Interviewer: Which surface of the target does the binder cover? The target comes from archaeal inosine-5-monophosphate dehydrogenase, and the binder is a 70-residue minibinder.

Target sequence: MDKVSKIMSKKVKTVSKDDIAVTAAKTMLNKNVSCVVVVDRGIVEGIVTERDLAVKILSHKNRASDVKVEDIMTSPVFTLSPDKDVYYCSEIMRKNGIKKLPIVRGKRLVGIVTQTDILDYFRDQRKKFVLKHLSREHRKSYPVV

Starting binder: MDVEEYIKEQVKNMTDEQIEQFLRNMLNDPDFMKNLLKKAGDEPDPEEMEELREKLLKLLFREVKKIKEE

Predicted structure:
Amino acid sequence: MDKVSKIMSKKVKTVSKDDIAVTAAKTMLNKNVSCVVVVDRGIVEGIVTERDLAVKILSHKNRASDVKVEDIMTSPVFTLSPDKDVYYCSEIMRKNGIKKLPIVRGKRLVGIVTQTDILDYFRDQRKKFVLKHLSREHRKSYPVV
Amino acid sequence: MDVEEYIKEQVKNMTDEQIEQFLRNMLNDPDFMKNLLKKAGDEPDPEEMEELREKLLKLLFREVKKIKEE
Repeated sequence: MDKVSKIMSKKVKTVSKDDIAVTAAKTMLNKNVSCVVVVDRGIVEGIVTERDLAVKILSHKNRASDVKVEDIMTSPVFTLSPDKDVYYCSEIMRKNGIKKLPIVRGKRLVGIVTQTDILDYFRDQRKKFVLKHLSREHRKSYPVV
Repeated sequence: MDVEEYIKEQVKNMTDEQIEQFLRNMLNDPDFMKNLLKKAGDEPDPEEMEELREKLLKLLFREVKKIKEE
């Protein structure tokens, strides 16, 4: 079974929970990433997504320019080792309603897995199975995209 | 009503052009931007401010469109 490390995104940016929310926005916009992991004293505390920011900015009509990352982040979050298999990861995410899962080795953040990554992985596995069995039984042209 | 449901209700009858103009008007309000950036440290110069507005507009438009279509 393939490991989480095979499918995870290694381009993960971080912010402190004590940073203001605009810092997270600048990080995501300048680094072209769709989320940032929130870390405090080496420990993953939460996650901020583009949607979290958009909702906060749109709700910031006339208030609180000093909103901290911890006030808008999704928290608490589960983490998982990159050495776990993708099926185990998928079950943890499904069971706990997780769409974005930080991947840690020990306490070190090494990546992130999304629900889309999981769905794409299993779709690709199913496609490989179909193509392998189609080639074995009878050959026909099949679009592969 | 949570904020996403409020946003969806506000934009459900808007065209893309109307959504974009609404967001531009909000981001061009100097009091809104000043209050948004007040705690970010150094205030941007005019060119940095305009670049930030354009980046925020793209992010907000994309996410509002997602919220509207869900």

Designer: Mainly two helical stretches and nearby loops. The target offers hydrophobic Leu29, Ala54, Val55, Ile57 and Leu58, beside charged Glu50 and Arg51. Every structure and binding outcome here is a prediction, with no measurement behind it. Each design edits the best binder so far, which we call the reference.

Interviewer: Binder Glu4, in helix 1, forms a salt bridge with target Arg51 and rests against Val55. Is E4L a gain-of-affinity edit?

Designer: No, predicted affinity falls sharply, and the complex has no reliable pose. Leucine cannot pair with arginine, so the lost salt bridge is the likely cause.

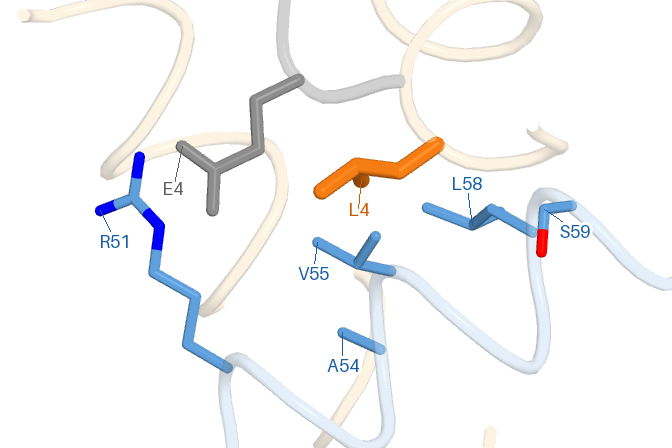
E4L overlaid on the earlier pose near target Arg51 and Val55, with the old side chain gray, the new one orange and target residues blue. Dashes in these pictures mark polar contacts in a single prediction; the discussion ignores those that don't recur across predictions.

Interviewer: In binder helix 4, Lys55 lies against target Leu29, and Leu60 against Ala54 and Ile57. Should K55R/L60R be considered a downgrade?

Designer: Yes, a large predicted downgrade, with no trustworthy pose. Putting a charge on a hydrophobic patch makes L60R the likelier cause, though the edits are not separated.

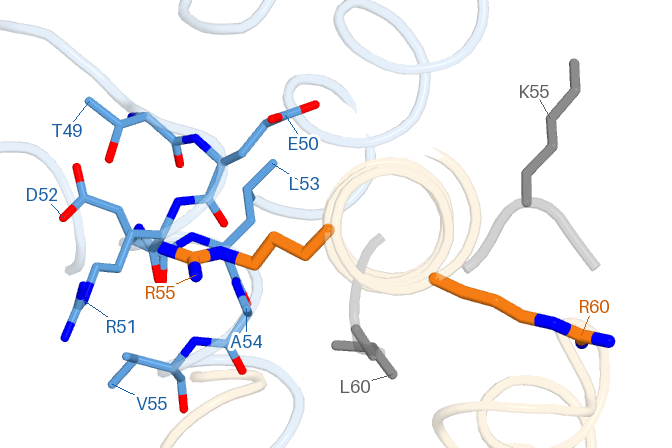
K55R/L60R overlaid on the earlier pose near target Leu53, Ala54 and Val55.

Interviewer: The binder's loop residue Lys39 touches target Ile20 and Ser65. If I drop K39R, would I miss a better binder?

Designer: No, it is predicted to bind about the same. Arginine keeps target Ser65 and trades Ile20 for a salt bridge with Asp66, apparently an even exchange.

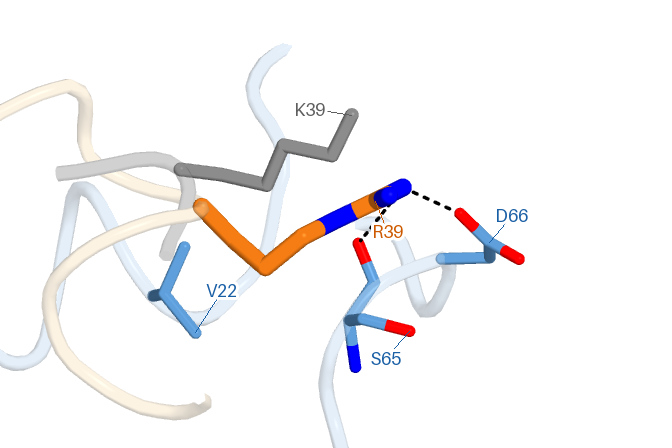
K39R near target Ser65 and Asp66, with the old binder laid onto the new pose.

Interviewer: Binder Asn35, in helix 3, has a backbone hydrogen bond to target Ser65. Binder Glu63, in helix 4, touches target Arg51, Ala54 and the like-charged Glu50. Does N35S/E63H raise affinity?

Designer: No, predicted binding is far weaker, and no dependable pose emerges. Histidine could relieve the repulsion, but it also removes an acid beside target Arg51. The serine may contribute too.

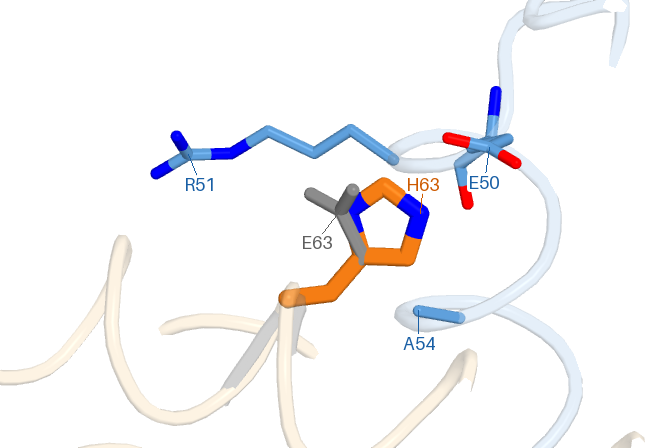
E63H overlaid on the earlier pose beside target Glu50, Arg51 and Ala54.

Interviewer: K39G removes the binder side chain that meets target Ile20 and Ser65. Is that a downgrade?

Designer: No, a predicted upgrade, and it becomes the reference. Glycine only grazes target Ile20, so contacts don't explain the gain. Perhaps it lets the loop adopt a shape that neither lysine nor arginine favors.

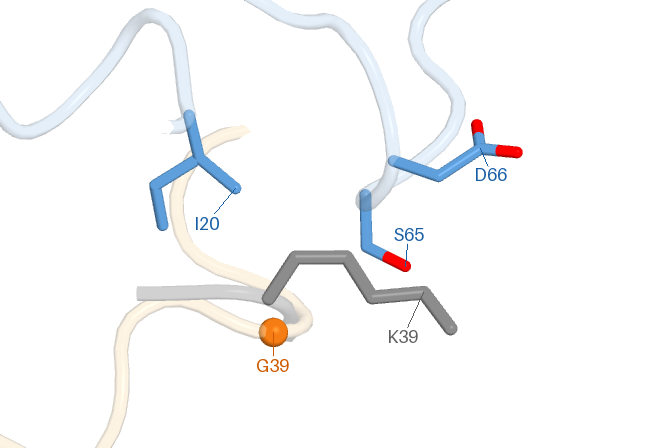
K39G near target Ile20, Ser65 and Asp66.

Interviewer: Binder Val3, in helix 1, contacts target Val55 and Ser59, while binder Leu52, in helix 4, just brushes Leu29. Would skipping V3D/L52F cost me a better binder?

Designer: Yes, keep it; predicted binding improves, and both edits join the reference. Asp3 retains valine's contacts, and Phe52 lies against target Lys26 and Leu29. Binder Lys55 also gains a hydrogen bond to the backbone of target Leu29. The ring plausibly covers more nonpolar surface, but neither edit can take sole credit.

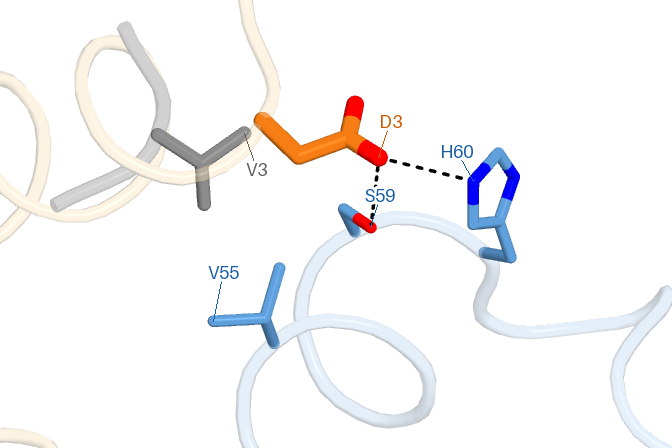
V3D beside target Val55, Ser59 and His60.

Interviewer: Binder Phe52 now sits on target Lys26 and Leu29, and the binder's terminal Glu70 pairs with Arg51. Does F52W/E70D gain affinity?

Designer: No, predicted affinity is essentially unchanged, so the reference stays. Tryptophan also reaches target Asn30, and aspartate keeps the salt bridge. Binder Leu59 loses target Leu29 and Ala54, which may offset the added contact.

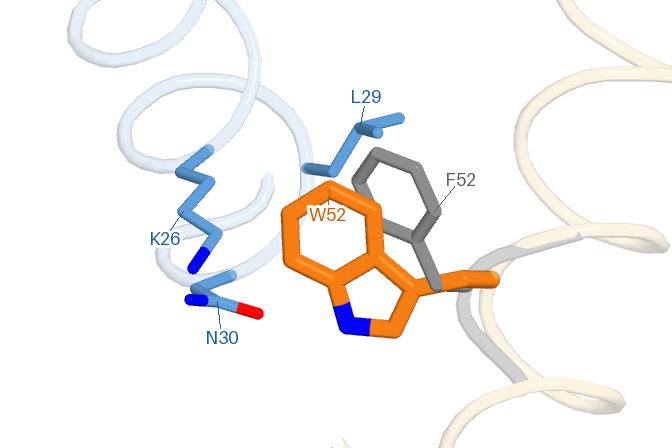
F52W against target Lys26, Leu29 and Asn30.

Interviewer: The binder's loop residue Lys38 touches target Ser65, and its helix 4 residue Leu59 touches Leu29, Glu50 and Ala54. Is K38T/L59R a step down?

Designer: Yes, a large one in the predictions. Thr38 makes no lasting contact. Arg59 gains a salt bridge with target Glu50 and hydrogen bonds to Asn32 and the Val33 backbone. However, binder Lys55 loses target Leu29, and binder Leu60 loses Ile57. The new polar bonds may come at the expense of helix 4's packing.

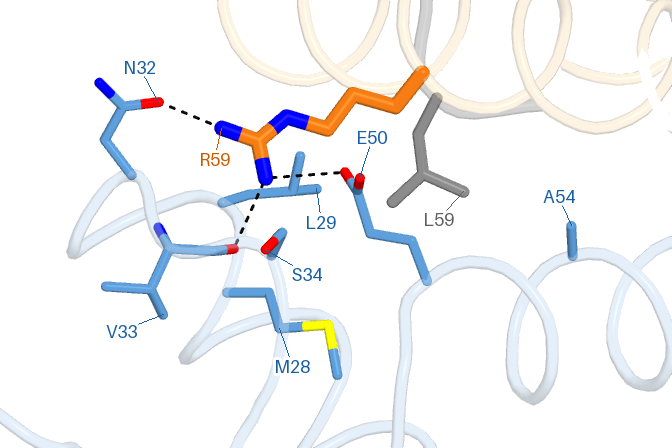
L59R among target Leu29, Asn32, Val33 and Glu50.

Interviewer: L59V shortens that same binder leucine on target Leu29, Glu50 and Ala54. Would leaving it out mean missing an improvement?

Designer: No, expected binding is about the same. Valine keeps only target Glu50, while binder Leu56 picks up Ile57. Leucine's extra reach seems dispensable.

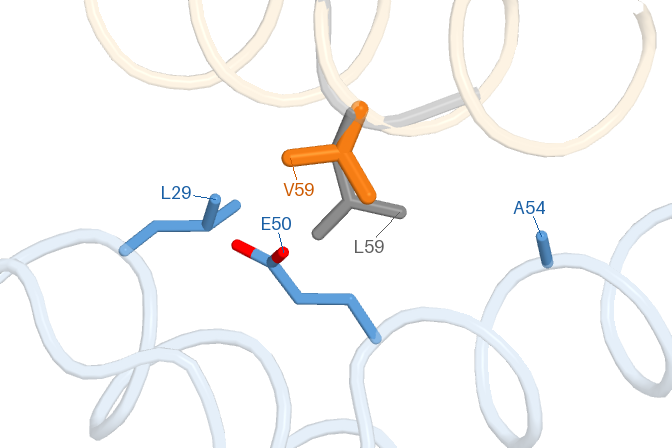
L59V near target Leu29, Glu50 and Ala54.

Interviewer: L59F/K66E changes that leucine along with binder Lys66, a helix 4 residue that skims target Arg51. Does affinity rise?

Designer: No, it is predicted to fall steeply. Phe59 adds target Leu53, but Glu66 finds no steady partner. Binder Phe52 loses target Lys26, and binder Lys55 loses its hydrogen bond. The ring may shift the helix, though the charge reversal could also be responsible.

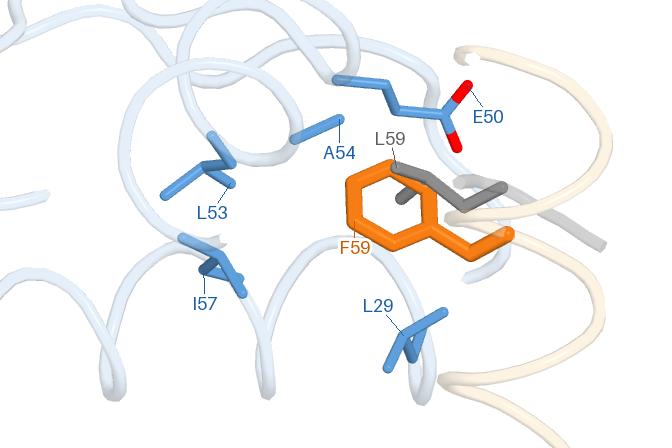
L59F among target Leu29, Glu50, Leu53 and Ala54.

Interviewer: K38A trims the binder's loop lysine that touches target Ser65. Should we count it as a downgrade?

Designer: No, essentially a lateral move in the predictions. Alanine still touches target Ser65, although binder Lys55 loses its hydrogen bond. Lys38 seems to add little, which points toward L59R as the problem in the earlier pair.

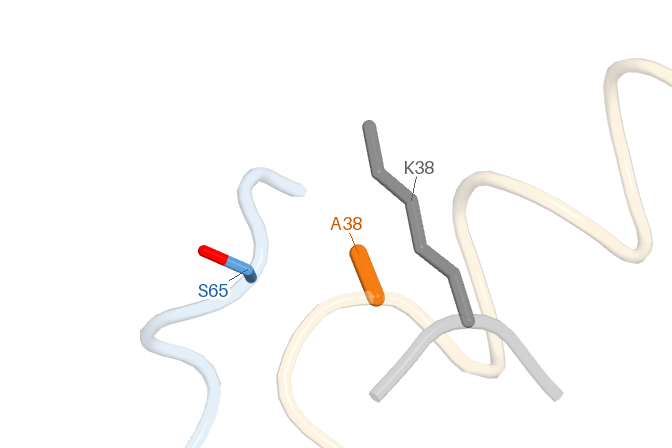
K38A beside target Ser65.

Interviewer: Binder Asn35 now only grazes target Asn62 and Ser65, while binder Arg62, in helix 4, forms a salt bridge with Glu50. I'm tempted to drop N35E/R62L. Would I lose a better binder?

Designer: No, drop it; predicted binding declines. Glu35 pairs with target Arg63, but Leu62 makes no stable contact. The new bridge to a loop may be worth less than the lost one to target Glu50.

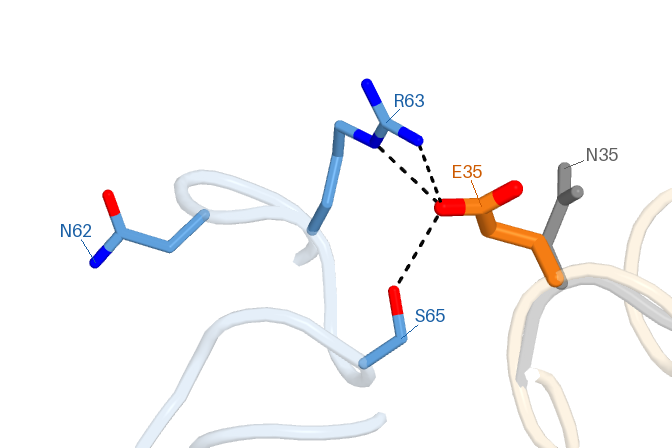
N35E near target Asn62, Arg63 and Ser65.

Interviewer: Binder Met26, in helix 2, rests on target Leu58, and the binder's loop residue Ala40 has a backbone hydrogen bond to target Lys26. Does M26W/A40M improve affinity?

Designer: No, it lowers predicted affinity. Trp26 touches target Leu58 and Lys61, while Met40 meets target Val22 and Lys26 without the hydrogen bond. Binder Leu59 and Leu60 lose target Ala54 and Leu58, respectively, so the added bulk may unsettle helix 4.

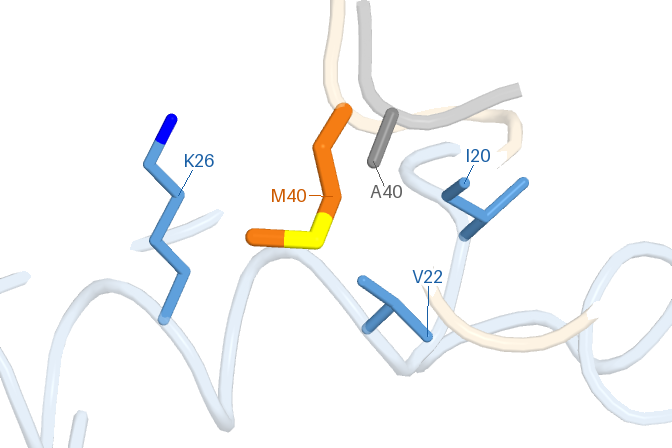
A40M near target Ile20, Val22 and Lys26.

Interviewer: Binder Leu56, in helix 4, leans on target Leu29. Is L56I a downgrade from the reference?

Designer: Yes, a predicted downgrade. Isoleucine still touches target Leu29, but binder Ala40 and Lys55 lose their hydrogen bonds to the target. Branching next to the backbone suits a helix less well and may alter the local fit.

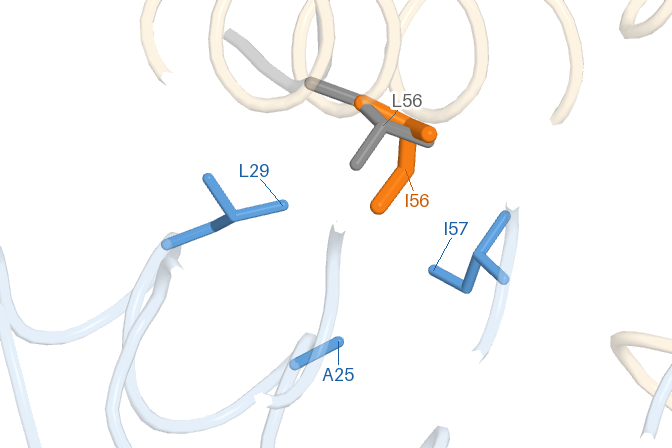
L56I near target Ala25, Leu29 and Ile57.

Interviewer: Binder Met26 contacts target Leu58, and binder Leu60 contacts Ala54, Ile57 and Leu58. Would omitting M26I/L60F mean missing a better binder?

Designer: Yes, keep it; it is predicted to bind better and becomes the reference. Ile26 stays on target Leu58, and Phe60 adds Leu53 to leucine's contacts. Binder Leu23, Leu37 and Lys38 gain target Leu58, Val22 and Asp66, respectively. Broader hydrophobic packing probably outweighs losing the hydrogen bonds from binder Ala40 and Lys55, though the credit belongs to the pair.

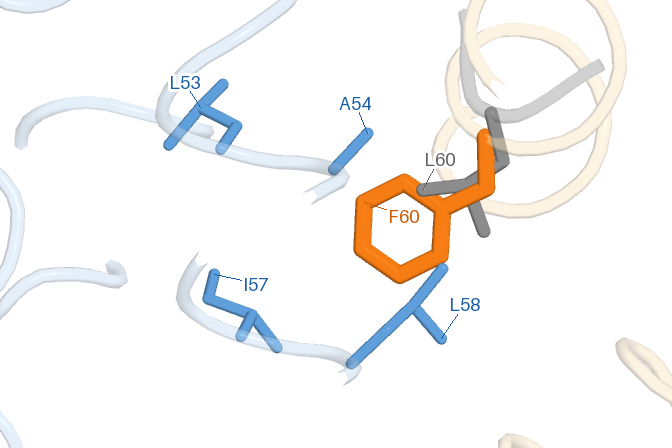
L60F against target Leu53, Ala54, Ile57 and Leu58.

Interviewer: Binder Phe61, in helix 4, has no regular contact with the target. Is F61V a gain-of-affinity edit?

Designer: No, computed affinity hardly moves. Valine makes no steady contact either, so this position seems to lie outside the interface.

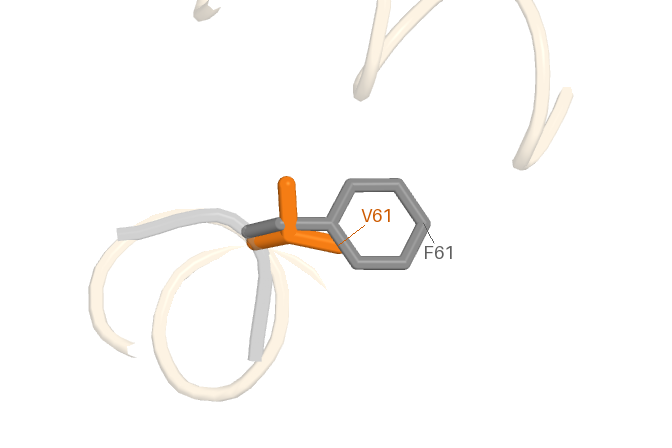
F61V, with no target residue close enough to be drawn.

Interviewer: Binder Phe60 covers target Leu53, Ala54, Ile57 and Leu58. Should F60Y be considered a downgrade?

Designer: Yes, a large predicted downgrade, leaving no reliable pose. Tyrosine adds only a hydroxyl, which this nonpolar patch probably cannot fit or satisfy with a hydrogen bond. That agrees with the earlier result for the design carrying arginine here.

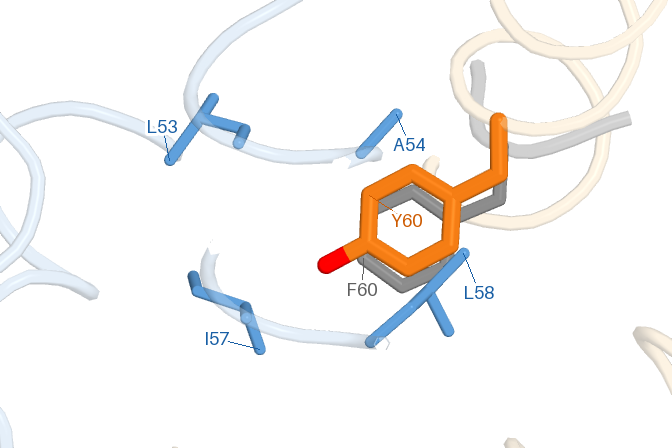
F60Y overlaid on the earlier pose near target Leu53, Ala54, Ile57 and Leu58.

Interviewer: In this reference, binder Leu59 touches target Leu29, Glu50 and Leu53. If I pass over L59V here, do I miss a better binder?

Designer: No, predicted binding is again about the same, so leucine stays. Valine retains only target Glu50, suggesting once more that a smaller hydrophobic side chain is enough.

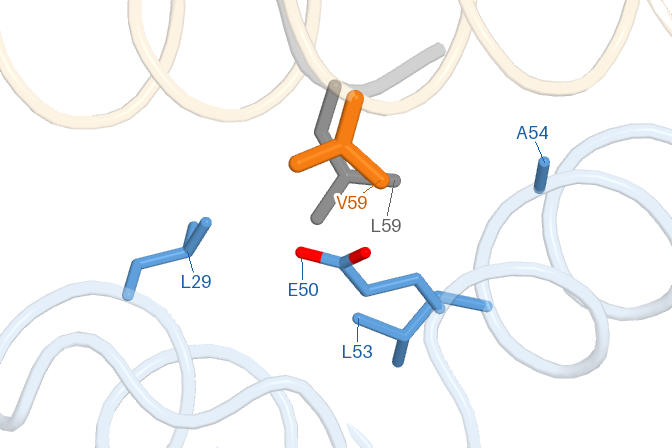
L59V near target Leu29, Glu50 and Leu53.

Interviewer: Which design is best overall?

Designer: The one carrying V3D/M26I/K39G/L52F/L60F. It is predicted to bind far better than the start, with a confidently modelled interface in which binder Asp3 also pairs with target Lys56.

Final binder: MDDEEYIKEQVKNMTDEQIEQFLRNILNDPDFMKNLLKGAGDEPDPEEMEEFREKLLKLFFREVKKIKEE

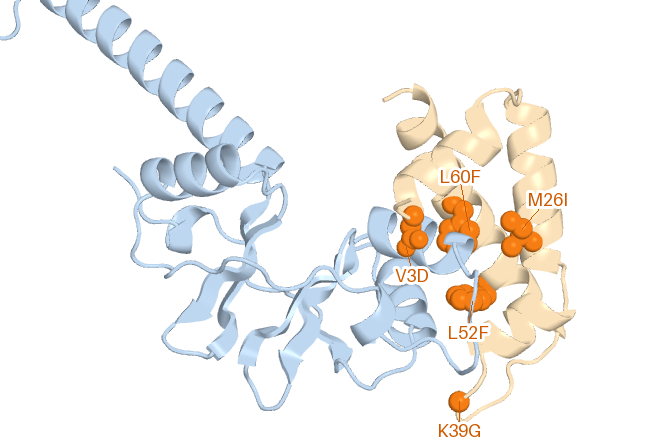
The whole final complex, with the target pale blue, the binder pale orange and side chains that differ from the start as orange spheres.

Interviewer: What does this target want from a binder?

Designer: The predictions favor hydrophobic packing flanked by salt bridges. Binder Phe60 covers target Leu53, Ala54, Ile57 and Leu58, supported by binder Ile7, Leu23, Ile26, Phe32 and Leu36. Target Leu29 suits an aromatic ring at binder position 52 and leucine at 56. The binder's acidic Glu4, Glu63 and Glu70 surround target Arg51, while binder Arg62 pairs with target Glu50. Glycine is favored at binder position 39, leucine or valine serves at 59, and 38 and 61 tolerate smaller side chains.

In the binder, the predictions argue against tyrosine at 60, isoleucine at 56 and losing the acid at 4. Less certainly, since these came in paired edits, they disfavor a charge at 60, bulky side chains at 59, and replacing Arg62 or Glu63.